User: The target is the Escherichia coli RNA-binding protein YhbY: MNLSTKQKQHLKGLAHPLKPVVLLGSNGLTEGVLAEIEQALEHHELIKVKIATEDRETKTLIVEAIVRETGACNVQVIGKTLVLYRPTKERKISLPR

The starting antibody Fv, numbered sequentially along each chain (HC and LC), is: VH: QVQLQESGPGLVKPSETLSLTCTVSGFDVGKSVWHWVRQAPGKGLEWLGVIRRSGRTLYNTPFTSRLTISVDTSKNQFSLKLSSVTAADTAVYYCARSNNDALAHWGQGTLVTVSS VL: EIVLTQSPDFQSVTPKEKVTITCRASQSVGNQMHWYQQKPDQSPKLLIKHAKDLHSGIPSRFSGSGSGTDFTLTINSLEAEDAATYYCQQDFFLLRTFGQGTKLEIK

Predicted starting complex, target first:
């Protein structure tokens, strides 16, 4: 999924006040965590996922795995937080042109 | 009880496509996570790939160009296609189900021999 | 790719003895390690999930321990039917790999 720079900036603004709704700990991306992410994306379209790893390479691989497995867009990674966007049929979030 | 049964040809010629079906009993194939695993004679287990409820697949790296896993909900089956086979693909092929990560249910396995 | 190395490859054991099999991961997998038993000419059977959780129907003489990179399967008092090959398996990034296996024989 491709978003323009303007669309990503819009989503970053919307995401700023959000709290993470899913936490990955030391056990990585499990089937249960993936199901939580899927449910959160269907309800909110724009979510934060906290990736509590101490190793930067592991975080990068987890982010890649989440994007691959959900089909969502990586809007931003700040520290240990991934901002993830996937629209639903309801289009709960309007994107600028 | 969940039961899995592999079926398909036991002999496949080199360069052809290996095609197997797993028939699922006692559970809706559309509502779980399904795997293929193989074991060459006298060797260890090798995970091939998985298909999830969404229909998304994930394949073990060596197989990404040759492997296709798909689901047929009308027959309550899922399948494996492995293209361009060689003798190195001779193995017992297992279908399996995961629930909460681990592979808790396994078929009985079917031997596929790749030979001229 | 996460490589799992089991030790030993082979062990000949006496009934009633305690048996320990190890599995070392090339990087941390948290608790995402599972153990399987495979008897000759049979499908693998899940024994332990998430490092230490005994699967339903598995005898209590089996136990698992460890986290991160180092994991152990223990058979507290070996029985004759435990002669089998044992595999560890991880799924940390949803990609699965198996250890090479440990074969136990009865003396």
């Amino acid at each position: 999924m491709n978003l323009s720079t303007k669309q990503k900036q819009h989503l970053k603004g919307l995401a700023h006040p959000l709290k993470p709704v899913v936490l990955l700990g030391s056990n990585g991306l499990t089937e249960g965590v993936l199901a939580e992410i899927e449910q959160a994306l269907e309800h909110h379209e724009l979510i934060k996922v906290k990736i509590a790893t101490e190793d930067r390479e592991t975080k990068t691989l987890i982010v890649e795995a989440i994007v691959r497995e959900t089909g969502a867009c990586n809007v931003q990674v700040i520290g240990k937080t991934l901002v993830l966007y996937r629209p639903t049929k309801e289009r709960k979030i309007s994107l600028p042109r | 009880q969940v039961q899995l049964q592999e079926s398909g040809p036991g002999l496949v010629k080199p360069s052809e496509t290996l095609s197997l079906t797993c028939t699922v009993s006692g559970f809706d194939v559309g509502k779980s996570v399904w795997h293929w695993v193989r074991q060459a004679p006298g060797k260890g287990l090798e995970w091939l790939g998985v298909i999830r409820r969404s229909g998304r697949t994930l394949y073990n790296t060596p197989f990404t160009s040759r492997l296709t896993i798909s689901v047929d909900t009308s027959k309550n089956q899922f399948s494996l296609k492995l293209s361009s086979v060689t003798a190195a693909d001779t193995a017992v092929y297992y279908c399996a189900r995961s629930n909460n990560d681990a592979l808790a249910h396994w078929g009985q396995g079917t031997l596929v021999t790749v030979s001229s | 790719e996460i490589v799992l190395t089991q030790s030993p490859d082979f062990q000949s054991v006496t009934p009633k003895e305690k048996v320990t099999i190890t599995c070392r991961a090339s990087q941390s997998v948290g608790n995402q390690m599972h153990w399987y038993q495979q008897k000759p000419d049979q499908s693998p059977k899940l024994l332990i999930k998430h490092a230490k959780d005994l699967h339903s129907g598995i005898p209590s003489r089996f136990s698992g321990s460890g986290s991160g990179t180092d994991f152990t399967l223990t058979i507290n008092s070996l029985e004759a039917e435990d002669a089998a090959t044992y595999y560890c398996q991880q799924d940390f990034f949803l990609l699965r790999t198996f250890g090479q296996g440990t074969k136990l024989e009865i003396k």

Expert: All structures and binding effects here are inferred by computation, not observed.

User: What happens with HC N100->K and LC L94->K together?

Expert: The pair ranks about level with the start, which stays the reference. In CDR-L3, LC K94 trades packing against target T30 and E31 for a salt bridge to E31 and a hydrogen bond to the target L29 backbone. HC S98 and D101 each lose a hydrogen bond to target E31, perhaps cancelling the gain. HC position 100 only grazes that glutamate either way.

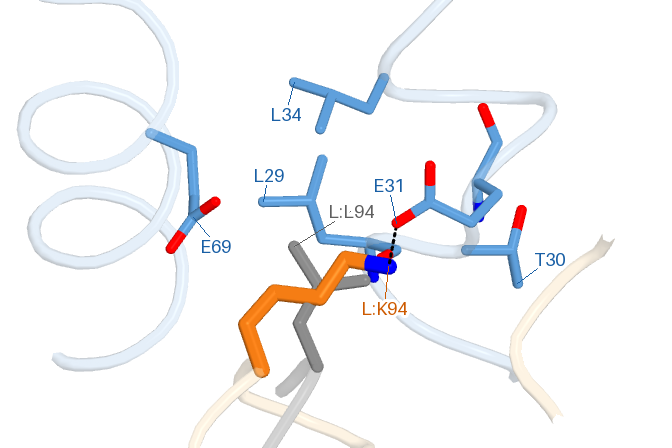
LC L94->K near target L29, T30, E31 and E69, with the old side chain gray, the new one orange and target residues blue. These views use one predicted model apiece and draw its polar contacts as dashes; some don't hold up in repeat predictions, and the text doesn't count them.

User: And HC V33->N with LC L94->R?

Expert: Little change is expected, so neither swap is kept. HC N33 in CDR-H1 hydrogen-bonds to target E31, which valine hardly reaches, and LC R94 adds a salt bridge there while keeping leucine's packing. Again HC S98 and D101 lose bonds to that glutamate, suggesting that new partners merely replace old ones.

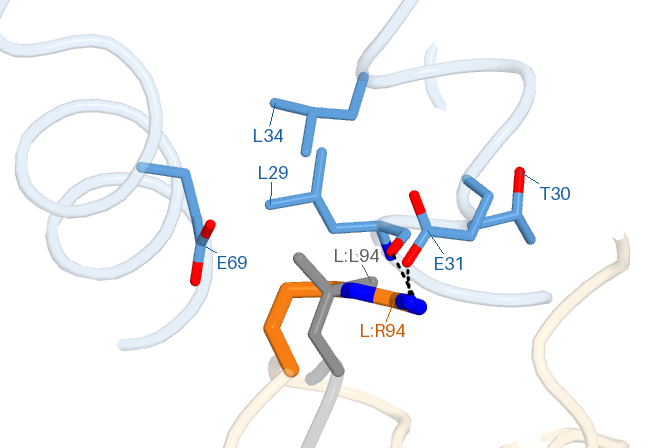
LC L94->R beside target L29, T30, E31 and E69.

User: What does HC L58->S do?

Expert: It ranks about the same, and the reference stands. This CDR-H2 leucine rests against target R68 and E69, whereas serine hydrogen-bonds to E69. With contacts also shifting around target E31, the exchange appears even.

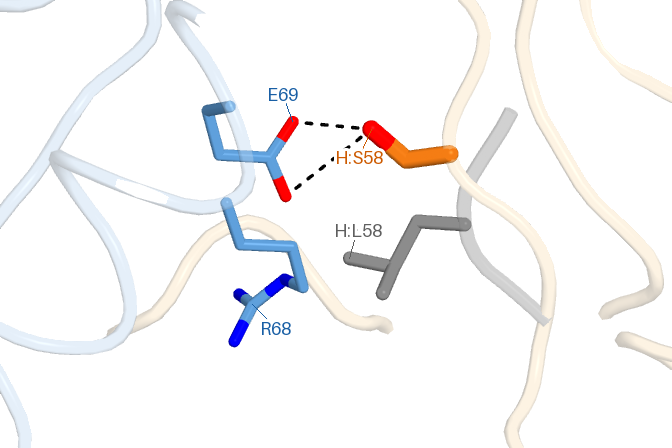
HC L58->S with target R68 and E69.

User: How about HC R52->T?

Expert: By the model, binding is about as likely as before, and the swap is dropped. The CDR-H2 arginine lies against target L34 and forms a salt bridge with target E69, while threonine scarcely reaches either. Arginine's contacts may therefore bring little net benefit.

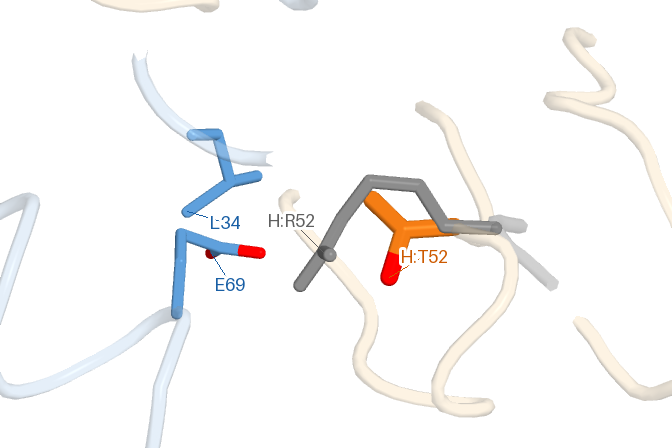
HC R52->T with target L34 and E69.

User: What about LC Q32->T?

Expert: This swap is expected to hurt, so glutamine stays. In CDR-L1 it touches target N27 and T30, but the shorter threonine reaches only N27. Reduced reach may be the cost, though HC hydrogen bonds also rearrange.

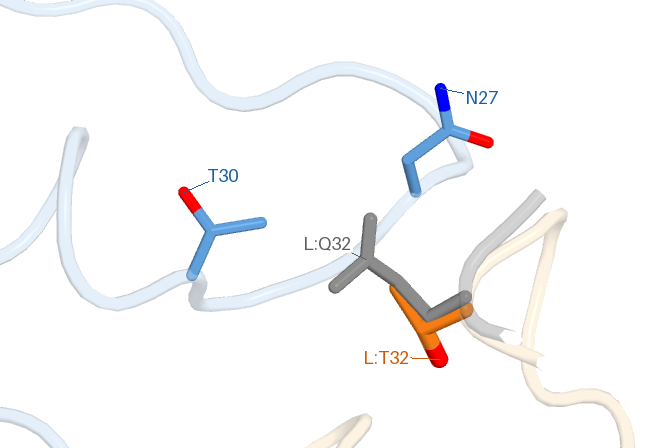
LC Q32->T with target N27 and T30.

User: Suppose HC L58->S comes with LC N31->S?

Expert: The ranking hardly moves, and the reference is unchanged. HC S58 again hydrogen-bonds to target E69. LC S31 in CDR-L1 keeps its backbone bond to target N27 but lacks asparagine's side-chain bond and packing, which seem dispensable in this combination.

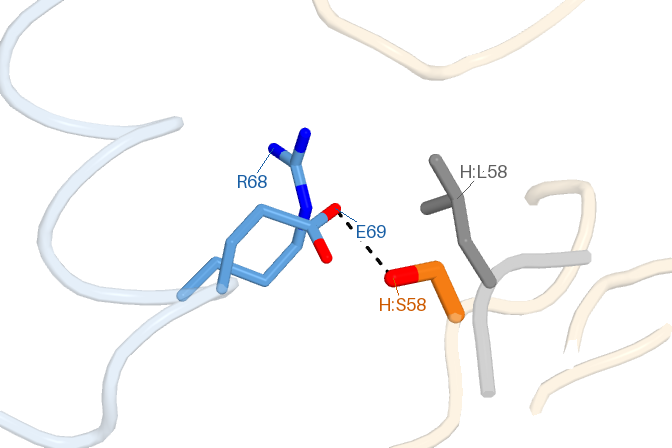
HC L58->S beside target R68 and E69.

User: How does HC R52->Q fare?

Expert: It ranks better and becomes the reference. Glutamine gives up the packing on target L34 and replaces the salt bridge to target E69 with a hydrogen bond. Since threonine only matches arginine, the position plausibly favors a neutral side chain long enough to reach E69, gaining a bond without the cost of pulling a charge out of water.

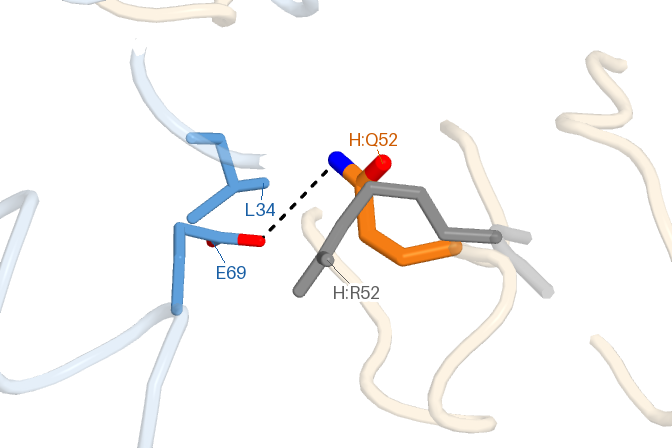
HC R52->Q with target L34 and E69.

User: And HC T57->R?

Expert: No real effect is expected, so threonine remains. It only brushes target E69 from CDR-H2, and arginine finds no lasting partner on the target.

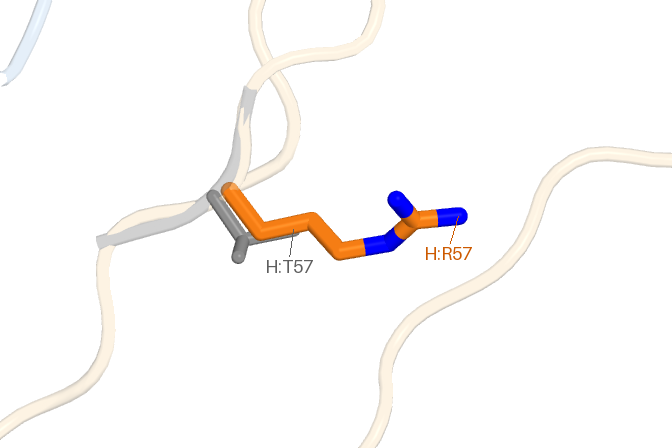
HC T57->R, with no target residue near enough to draw.

User: What comes of LC R96->H?

Expert: The design is less likely to bind, by the model, and is set aside. The CDR-L3 arginine forms a salt bridge with target E31, which the shorter, mostly neutral histidine does not replace. The bonds from HC Q52 to target E69 and LC F92 to target L29 also vanish, so arginine may steady the wider interface.

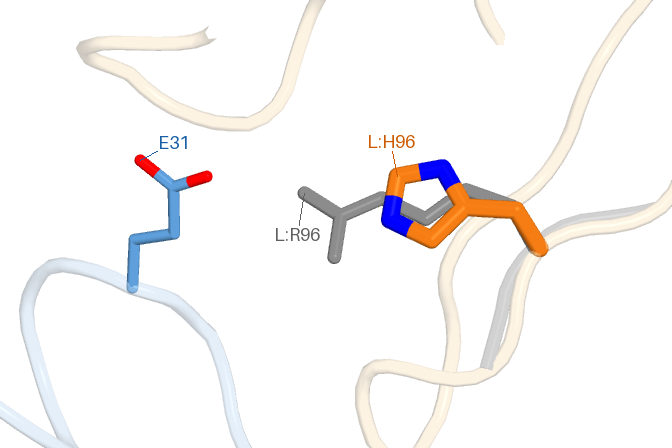
LC R96->H with target E31.

User: What if the step is HC D101->L?

Expert: It ranks far worse, and aspartate stays. Despite lying near a like charge, this CDR-H3 residue nestles against target E31, each hydrogen-bonding to the other's backbone. Leucine's side chain cannot make such a bond, a possible cause, but the variant has no reliably predicted placement from which to read contacts.

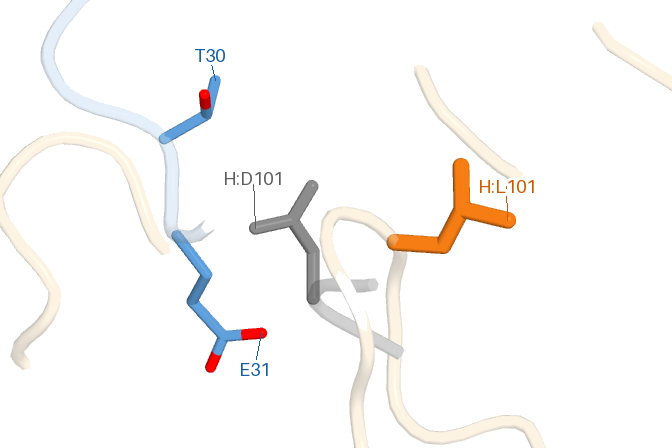
HC D101->L with target T30 and E31.

User: How about LC L94->M?

Expert: This is expected to help slightly, and it joins HC Q52 in the reference. Methionine touches the same target residues as leucine: L29, T30, E31 and E69. Its flexible chain may fit more comfortably, and HC D101 now meets target T30, but the contacts offer no clear explanation.

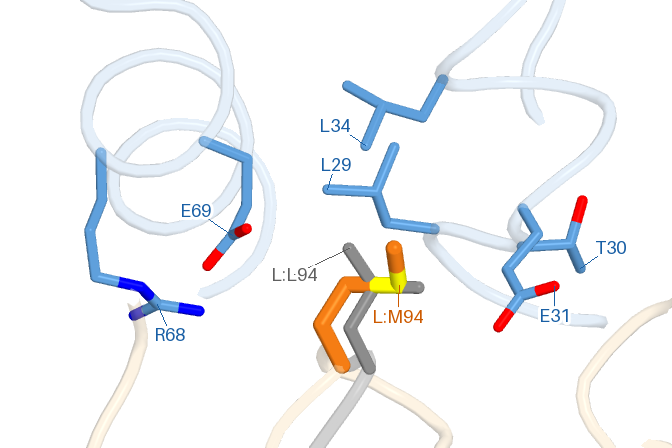
LC L94->M among target L29, T30, E31, L34 and E69.

User: What do LC Q32->S and LC D91->Y do together?

Expert: They make binding far less likely, by the model, and both are discarded. LC S32 exchanges packing on target N27 and T30 for a bond to the N27 backbone, while LC N31 loses its packing there. LC Y91 in CDR-L3, like the aspartate, hardly meets the target. Its bulk might disturb the loops, but the blame cannot be assigned to either swap.

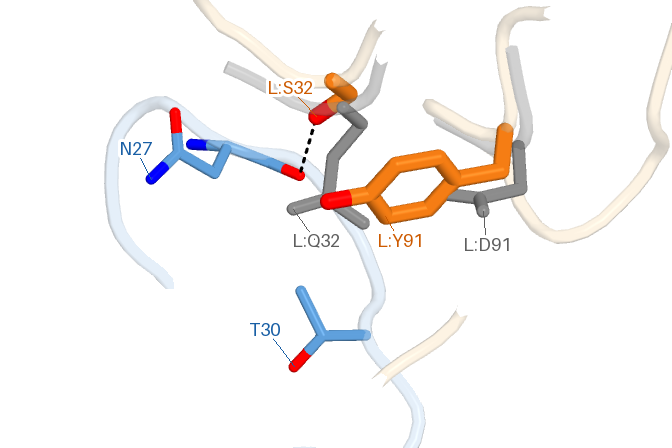
LC Q32->S and LC D91->Y with target N27 and T30.

User: And HC L58->S with LC M33->V?

Expert: This step ranks slightly better, so both swaps enter the reference. HC S58 replaces packing on target R68 with hydrogen bonds to both R68 and E69. HC R56 also gains contact with target G71, and LC L95 with target R68. LC position 33, in CDR-L1, has no stable target contact either way. Serine brings no gain in the earlier steps, so the benefit could come from valine, the changed background or the combination.

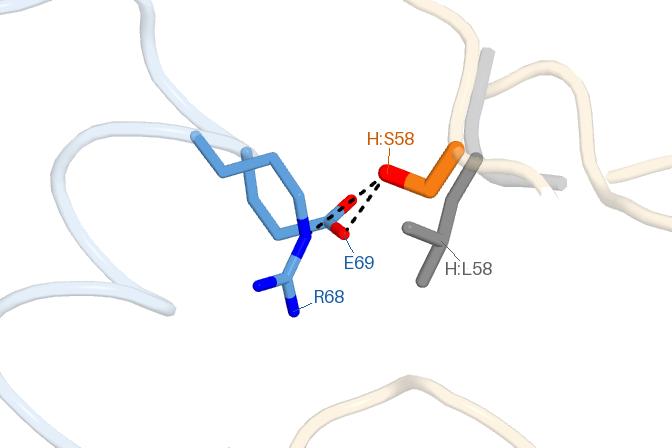
HC L58->S next to target R68 and E69.

User: What is the effect of LC F92->N?

Expert: It is expected to hurt badly, so phenylalanine is retained. The CDR-L3 ring lies against target N27, G28 and T58. Asparagine preserves the main-chain bond to target L29 but loses that packing, and LC M94 loses contact with target E31 and L34. The large hydrophobic surface probably helps seat the whole loop.

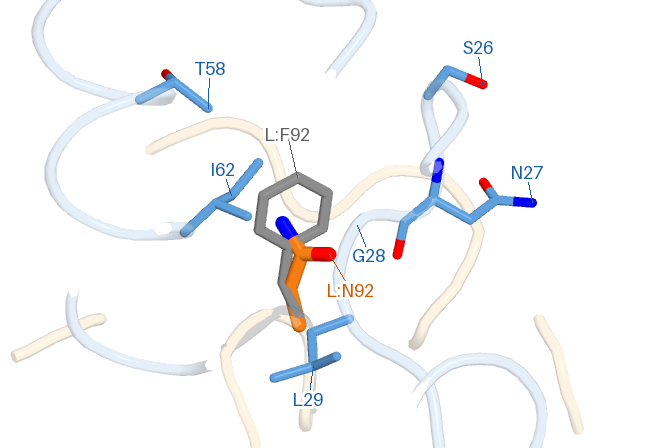
LC F92->N among target N27, G28, L29 and T58.

User: And LC F93->L?

Expert: It ranks roughly even, leaving the reference as it is. Leucine keeps the ring's contacts with target L61 and I62 and the backbone bond to target R68, and adds target A65. This helical patch seems to accept either an aromatic or an aliphatic partner.

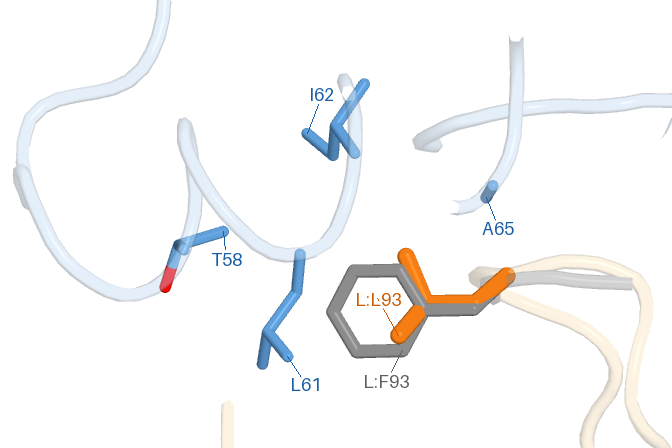
LC F93->L with target T58, L61, I62 and A65.

User: What about HC Q52->S?

Expert: That ranks worse, and glutamine is kept. Serine loses the hydrogen bond to target E69, and LC M94 slips off target L34. As with threonine, the side chain appears too short to do glutamine's job.

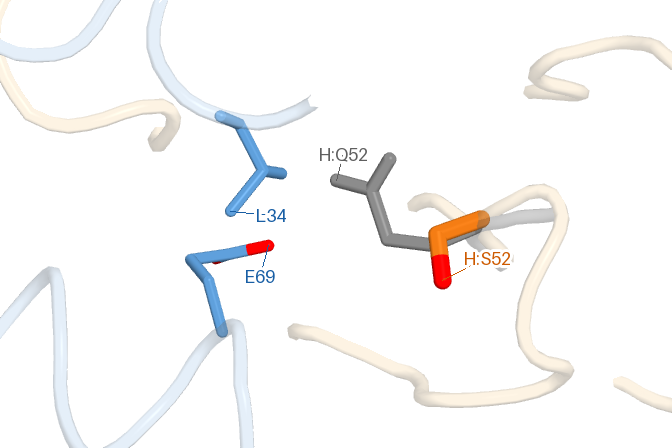
HC Q52->S with target L34 and E69.

User: Which design is best overall?

Expert: The reference carrying HC R52->Q, HC L58->S, LC M33->V and LC L94->M ranks far better than the start, with a confidently predicted interface.

Its sequence is: VH: QVQLQESGPGLVKPSETLSLTCTVSGFDVGKSVWHWVRQAPGKGLEWLGVIQRSGRTSYNTPFTSRLTISVDTSKNQFSLKLSSVTAADTAVYYCARSNNDALAHWGQGTLVTVSS VL: EIVLTQSPDFQSVTPKEKVTITCRASQSVGNQVHWYQQKPDQSPKLLIKHAKDLHSGIPSRFSGSGSGTDFTLTINSLEAEDAATYYCQQDFFMLRTFGQGTKLEIK

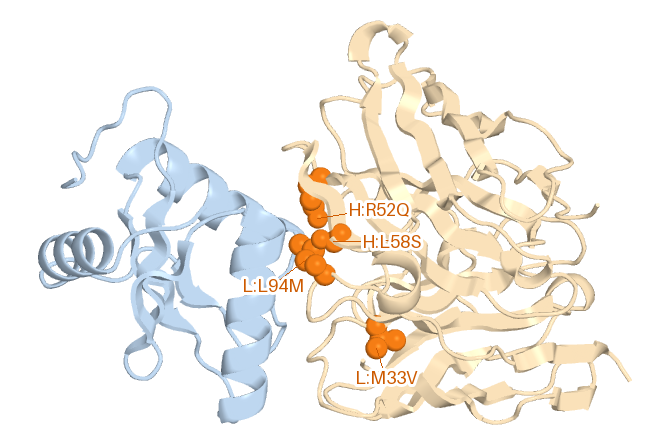
The whole final complex, with the target pale blue, the binder pale orange and side chains that differ from the start as orange spheres.

User: What does this target want from a binder?

Expert: The predictions favor a hydrophobic CDR-L3: phenylalanine at LC 92 against the target's N27 to L29 loop, phenylalanine or leucine at LC 93 against target L61 and I62, and, narrowly, methionine at LC 94.

Around it they favor polar partners with the right reach. Target E31 is held by LC R96, HC D101 and HC S98, target E69 suits a neutral glutamine at HC 52, and target N27 is met by LC N31 and Q32. Serine at HC 58 fits beside target R68 and E69, though its own benefit is unproven.

They give no clear reward for extra positive charge near target E31. They disfavor shortening HC Q52 or LC Q32, putting histidine in place of LC R96, making LC F92 small and polar, and replacing HC D101 with leucine, even though its charge looks mismatched.